# Reading the interface between a minibinder and Prp

The ribosomal processing cysteine protease Prp, from Bacillota, poses a problem of mixed chemistry. The site considered here is a largely helical surface where aliphatic side chains lie among small polar groups and a few charges. A binder has to cover the nonpolar parts while accommodating groups that would otherwise interact with water.

The target sequence is: MISVTFFRKENEIDEITVSGHAGYADQGEDIICAAVSVLTISILNGLTEIVGRKDLCEVVKDGYTNFTVPKSSSELQNIKTETLLATYQLGIQGIKEAYGDYLKINEVKK

The starting minibinder has 82 residues and meets Prp with two helices: SNSAKAIFEAKVERAKKIAKKAVKEMLKKAVDSTVDELKKDEGSEDKIKELLEFAEEFLKSSDEVLDGPGEKVIKEIEKAAQ

Predicted structure:
Amino acid sequence: MISVTFFRKENEIDEITVSGHAGYADQGEDIICAAVSVLTISILNGLTEIVGRKDLCEVVKDGYTNFTVPKSSSELQNIKTETLLATYQLGIQGIKEAYGDYLKINEVKK
Amino acid sequence: SNSAKAIFEAKVERAKKIAKKAVKEMLKKAVDSTVDELKKDEGSEDKIKELLEFAEEFLKSSDEVLDGPGEKVIKEIEKAAQ
């Protein structure tokens, strides 16, 4: 079971946690874990390398990833950031709709 | 050995396909929604142009990350495929 948690401050996503691990016997779960991981890497790369969010804070442990994206003073950076975070959330929702047995989505208001 | 390699490579390709489909389809939706919001403000044309150019740049970068030999991507797929 993989859990993806979206944290919102004032209706804006500012933190995401990805946690969980594939069961040894669950072949479909390991592919979905891989897909979620690859999607997460792609979005993080876009945030750090394309938007230029050097202020992004990332914690990576075995079976656990957390990243925090503070609000920027650049309006354009915030627009690009919000667009990529929305892309990520919609992508995670699409994976859950297609493969819901392996993915749990949580929403938390700060 | 060769059989195990073929199974792993098929899992890698399937995970990449799922992720690529998610990025491509959902980026379009997110961009369209953001453009609609920006249009509510006067003088948003430059911001909309910048967003569209950014979205194209990001999509190209995403394809390179997903298709490239990046050790992080391969390692994460390998771990998840265990």

All structures and effects on binding described here come from a computer model's assessment of the interface, and none is measured. Mutations always refer to the binder, and each design is compared with the parent sequence, meaning the best design up to that point.

## Along the two binder helices

Does A30→L leave Prp bound more firmly than the parent sequence does?

Prediction: No, far less firmly. In helix 1, alanine rests against target A86 and T87, and leucine also reaches L90. However, binder M26 loses target G91, binder L38 loses target I79, and binder T34 loses its hydrogen bond to target T83. The larger side chain probably pushes the helix away.

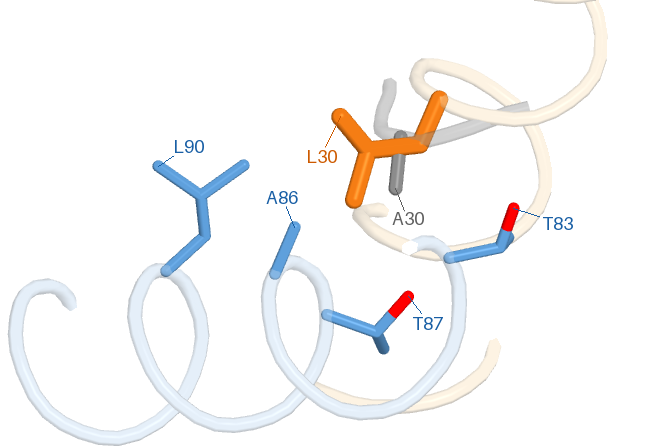
A30→L near target T83, A86, T87 and L90, with the old side chain gray, the new one orange and target residues blue. In every panel, a dashed line is a polar contact in that particular model; some don't hold up in repeat predictions, and the text doesn't count them.

Does F54→Y affect how the binder holds Prp?

Prediction: It seems to: binding weakens greatly. This helix 2 phenylalanine sits among target I50, V51, K80 and L84, whereas the tyrosine design cannot be placed reliably. The mostly nonpolar pocket may have no room or partner for a hydroxyl.

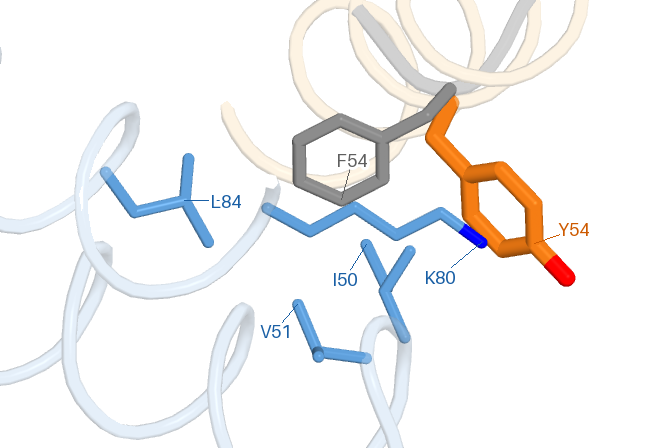
F54→Y with target I50, V51, K80 and L84.

Does the E76→V design outperform the parent sequence at binding?

Prediction: No, they perform alike. In helix 2, valine keeps glutamate's contact with target I41 and adds S37, while binder A80 loses target A34. Gains and losses may cancel, and glutamate stays.

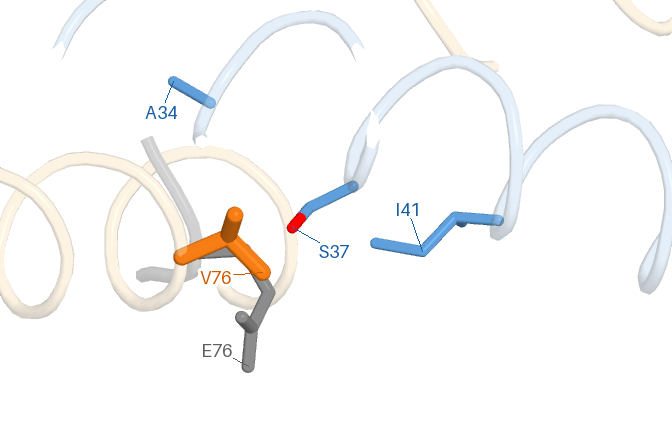
E76→V with target A34, S37 and I41.

What happens to binding if we go with F58→Q?

Prediction: It is roughly unchanged. The helix 2 ring lies against target I43, G46 and L84, while glutamine meets I50 and L84. Its flexible chain may supply enough alternative packing, but the mutation is not kept.

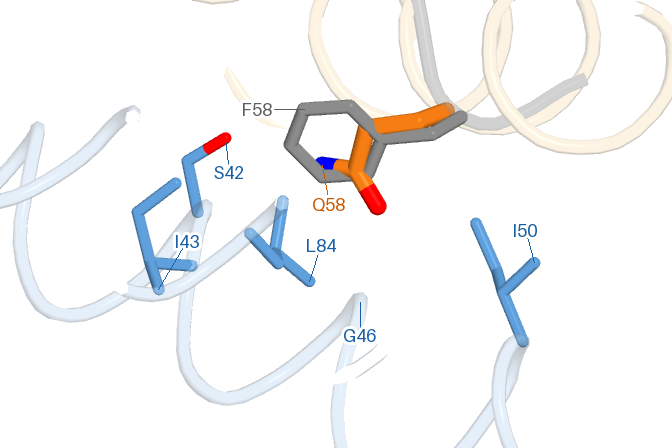
F58→Q with target S42, I43, G46, I50 and L84.

If the parent sequence acquires R14→I, in which direction does binding move?

Prediction: Upward, most likely. Both side chains touch target I31 from helix 1, and binder K11 now also packs against its salt bridge partner, target D30. A compact hydrocarbon plausibly suits I31 better than a long, charged chain does. R14→I joins the parent sequence.

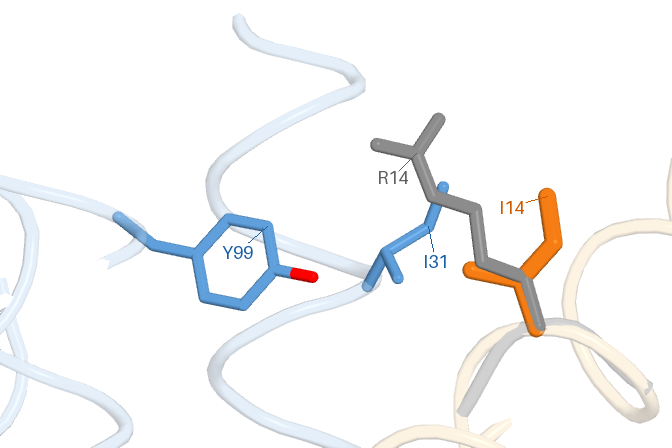
R14→I with target I31 and Y99.

## Around the loop and into helix 2

If E50→F goes into the binder, is the complex more or less stable?

Prediction: Much less stable. Glutamate and phenylalanine both lean on target L76 from helix 2, so the contacts do not explain the drop. Losing a negative charge near target K80 is one possible cause.

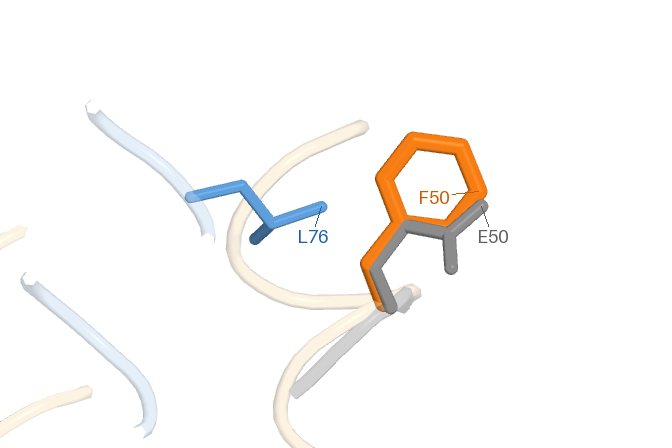
E50→F beside target L76.

Is Prp held more firmly with D41→R than with the parent sequence?

Prediction: No, about as firmly. This loop aspartate has no lasting contact with Prp. Arginine forms a salt bridge with target E75, against which binder K47 now also packs. Ion pairs exposed to water often contribute little, which may apply here, and aspartate stays.

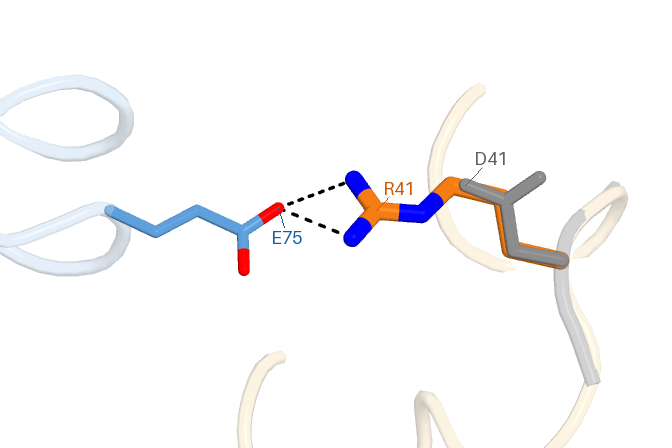
D41→R beside target E75.

Does S62→H have any effect on binding?

Prediction: It seems to: binding weakens sharply. Like serine, histidine hydrogen-bonds to target S42 from helix 2. It also presses against that residue, and binder V73 gains target I41. These additions do not account for the loss, though the ring may crowd a narrow space.

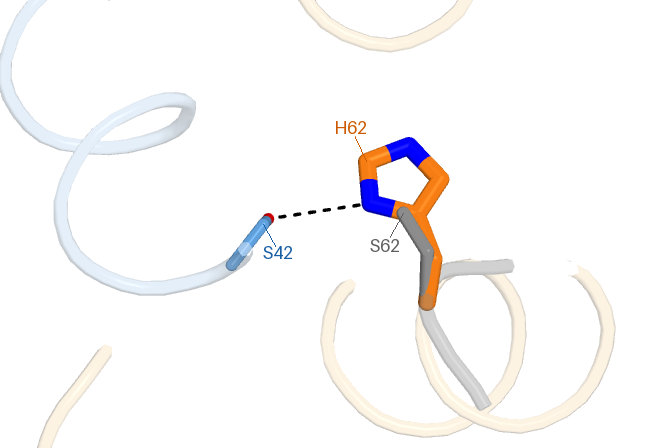
S62→H beside target S42.

Does the S61→M design bind better than the parent sequence?

Prediction: No, it underperforms. This helix 2 serine hydrogen-bonds to target N45 and touches I50. Methionine lies against both but gives up the hydrogen bond, so its added bulk appears to be a poor exchange for the hydroxyl.

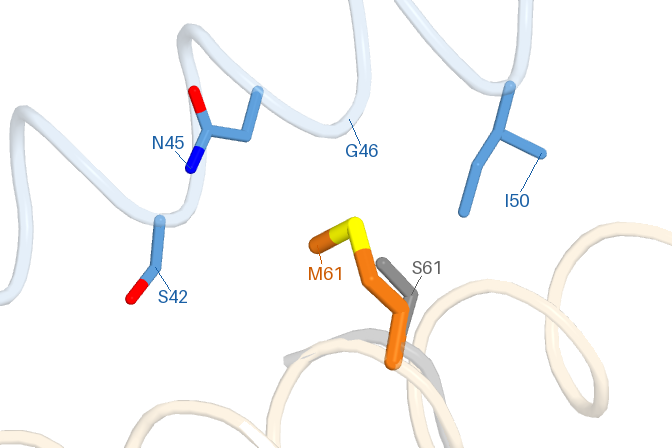
S61→M with target S42, N45, G46 and I50.

## The middle of the interface

What becomes of binding with A22→H?

Prediction: It gets much weaker. In helix 1, alanine only grazes target L39 and G91. Histidine reaches target G91, G94 and I95 and hydrogen-bonds to the I95 backbone, but binder A30 loses target T87. Fitting the ring may unseat the helix farther along.

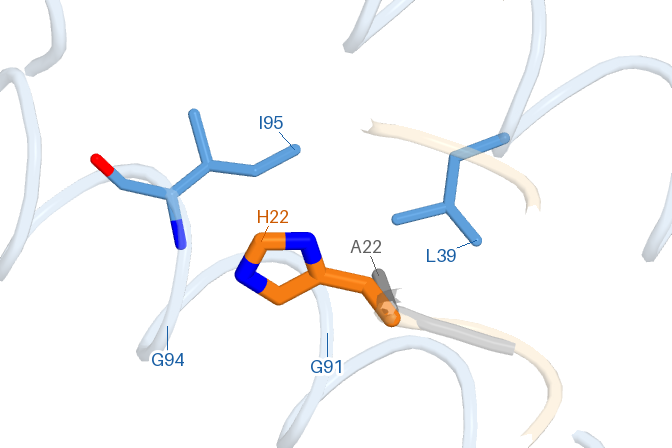
A22→H with target L39, G91, G94 and I95.

Suppose the parent sequence takes on V65→Y: which way does binding move?

Prediction: Probably nowhere. Valine brushes target I41 and N45 from helix 2, and tyrosine makes fuller contact with both and with S42. Binder S61 loses its hydrogen bond to target N45, which may offset the gain. Valine stays.

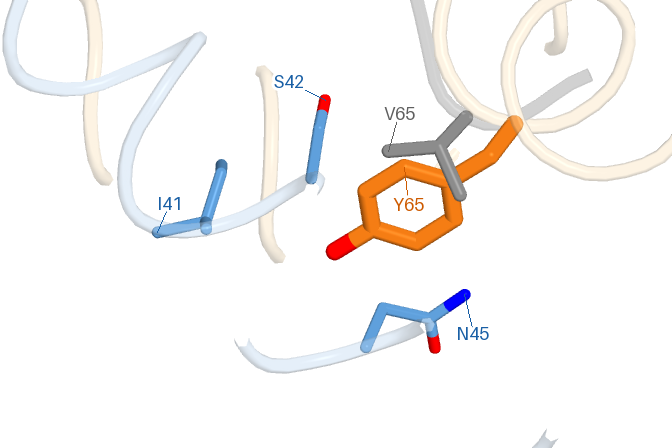
V65→Y with target I41, S42 and N45.

Would F54→E make the complex more or less stable?

Prediction: Far less stable. The ring's packing with target I50, V51, K80 and L84 gives way to an uncertain binding arrangement. Even with K80 nearby, burying a carboxylate is probably costly. Together with tyrosine, this suggests a pocket that disfavors polar groups.

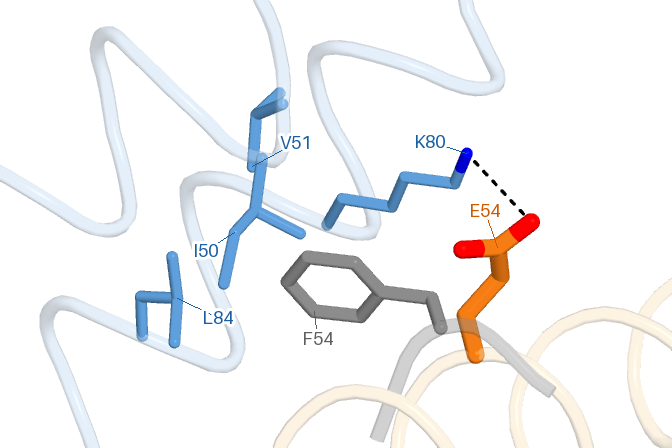
F54→E with target I50, V51, K80 and L84.

## The D30 edge of Prp and the central face

Does K11→G give a firmer hold on Prp than the parent sequence has?

Prediction: No, a much looser one. This helix 1 lysine forms a salt bridge with target D30 and lies along D30 and I31, while glycine scarcely reaches I31. Lost charge pairing, lost packing and glycine's poor helix propensity may all contribute.

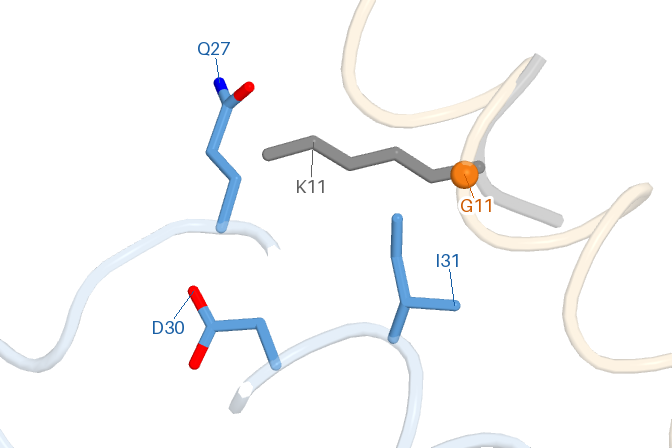
K11→G with target Q27, D30 and I31.

Does F58→L change how well the binder binds?

Prediction: It seems to: binding falls steeply. In the current parent sequence, phenylalanine covers target S42, I43, G46 and L84, and the leucine design yields no dependable placement. Since glutamine is tolerated here, reach or shape may matter more than hydrophobicity alone.

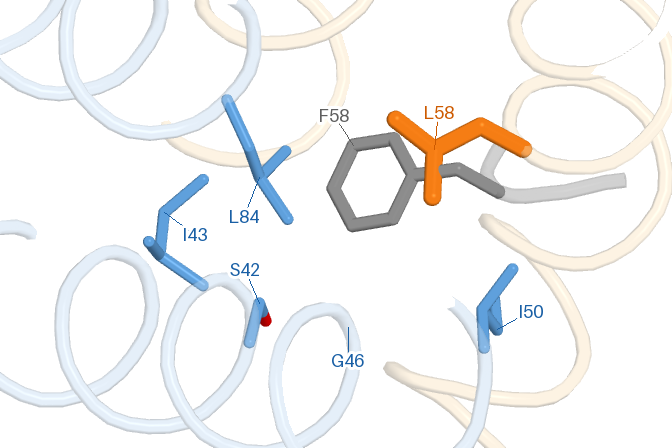
F58→L with target S42, I43, G46, I50 and L84.

Does the M26→G design outperform the parent sequence at binding?

Prediction: Yes, it outperforms. Methionine in helix 1 lies on target T87, L90 and G91, which glycine hardly meets. Yet binder A22 now settles against target G91 and I95, and binder A30 gains target T83, although binder K11 loses its packing on target D30. Removing bulk probably lets the helix sit closer. M26→G is carried forward with R14→I.

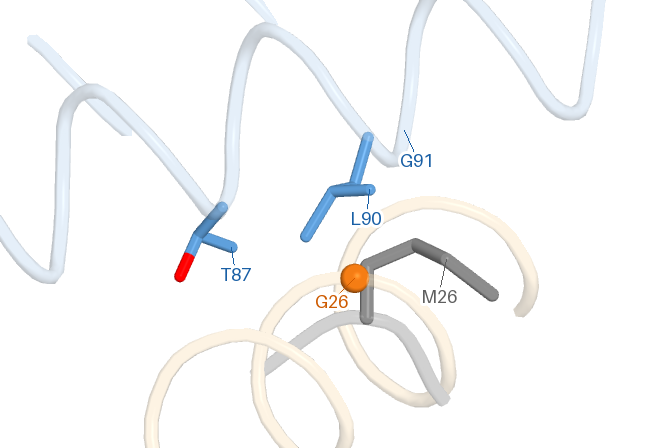
M26→G with target T87, L90 and G91.

## Across the site, from K80 to D30 of Prp

What happens to binding with E50→D?

Prediction: Very little. Glutamate's packing on target L76 is exchanged for a salt bridge between aspartate and target K80. Considered alongside phenylalanine, this suggests that an acidic side chain of either length suits the position. Glutamate stays.

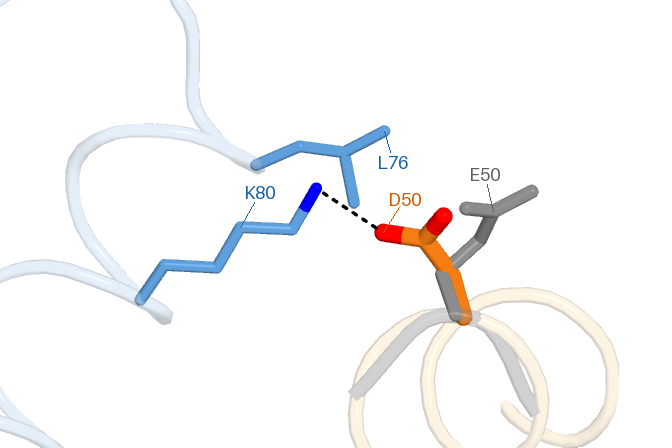
E50→D with target L76 and K80.

If the parent sequence gains L66→M, where does binding go?

Prediction: It probably stays flat. Leucine in helix 2 touches target V38, and methionine keeps that contact while extending to S42. These similarly sized nonpolar residues appear to do the same job, and leucine is retained.

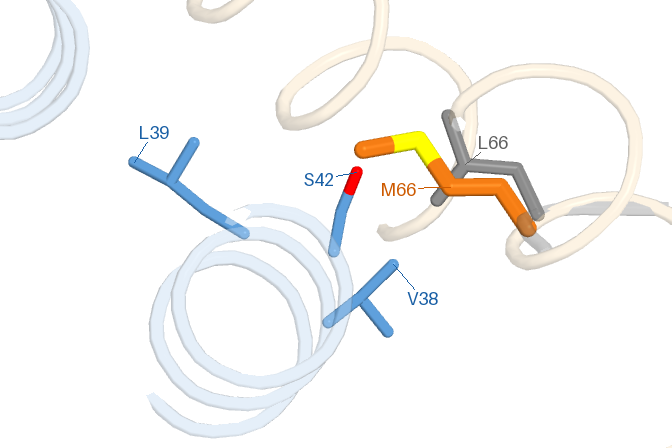
L66→M with target V38, L39 and S42.

With I18→E in the binder, is the complex more or less stable?

Prediction: Less stable. Isoleucine in helix 1 nestles among target A35, I95 and Y99. Glutamate keeps only Y99, adding a hydrogen bond to it, and binder A30 loses target T83. The new bond apparently cannot repay the cost of a charge on this nonpolar patch.

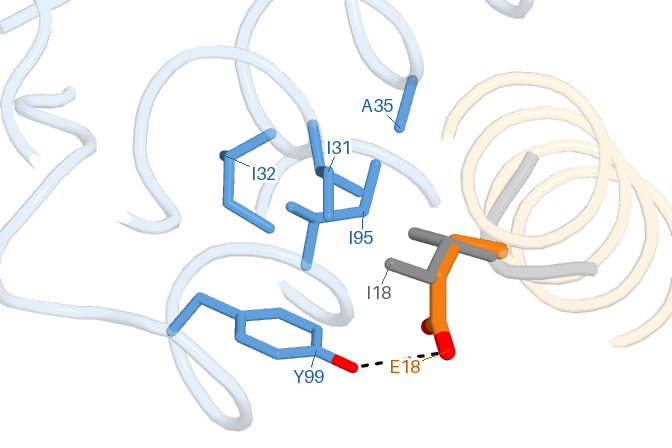
I18→E with target I31, I32, A35, I95 and Y99.

Does E78→I leave Prp bound more firmly than the parent sequence does?

Prediction: Yes, more firmly. This helix 2 glutamate puts a negative charge near target D30, whereas isoleucine only skims D30 and A34. Binder I77 gains target C33, while binder A19 and F58 lose target V38 and I50, respectively. Relief of repulsion seems a likelier cause than new packing. E78→I is kept.

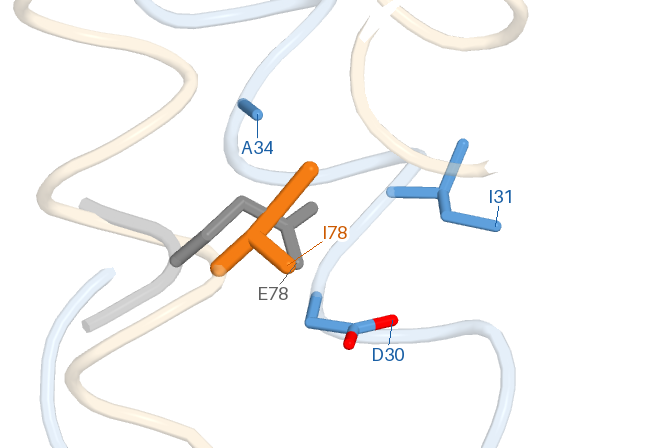
E78→I with target D30, I31 and A34.

## The whole interface

The best design overall is R14→I + M26→G + E78→I. Its interface is modelled with confidence, and it is predicted to bind far better than the starting design.

Its sequence is: SNSAKAIFEAKVEIAKKIAKKAVKEGLKKAVDSTVDELKKDEGSEDKIKELLEFAEEFLKSSDEVLDGPGEKVIKEIIKAAQ

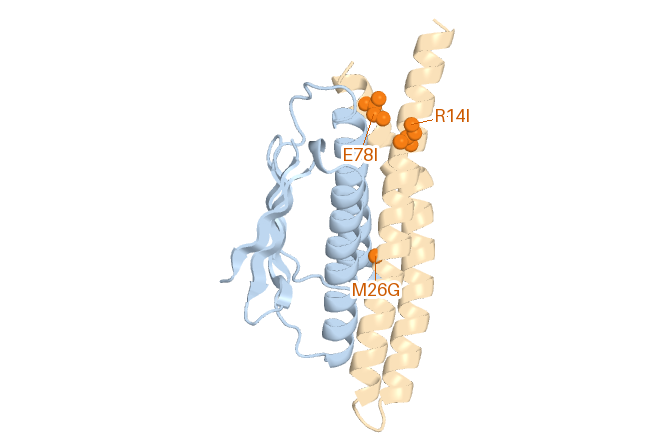
The final complex, with Prp pale blue, the binder pale orange and the side chains that differ from the start as orange spheres.

On binder helix 1, the predictions favor a lysine at 11 to pair with target D30, and isoleucines at 14 and 18 to cover target I31, A35, I95 and Y99. Binder positions 22, 26 and 30 do best when small, apparently because the helix must lie close to the target surface from T83 to I95.

On binder helix 2, they favor phenylalanine at 54, in the pocket of target I50, V51, K80 and L84. Binder position 58 accepts phenylalanine or glutamine but fares poorly with leucine. Serines at 61 and 62 supply hydrogen bonds to target N45 and S42. An acidic residue suits binder position 50, near target K80, and an uncharged one suits position 78. Binder positions 41, 65, 66 and 76 tolerate the alternatives tried.

The predictions argue against negative charge near target D30, polar groups at binder positions 18 and 54, and added bulk at 22, 30, 61 and 62, even when the larger side chain touches more of Prp.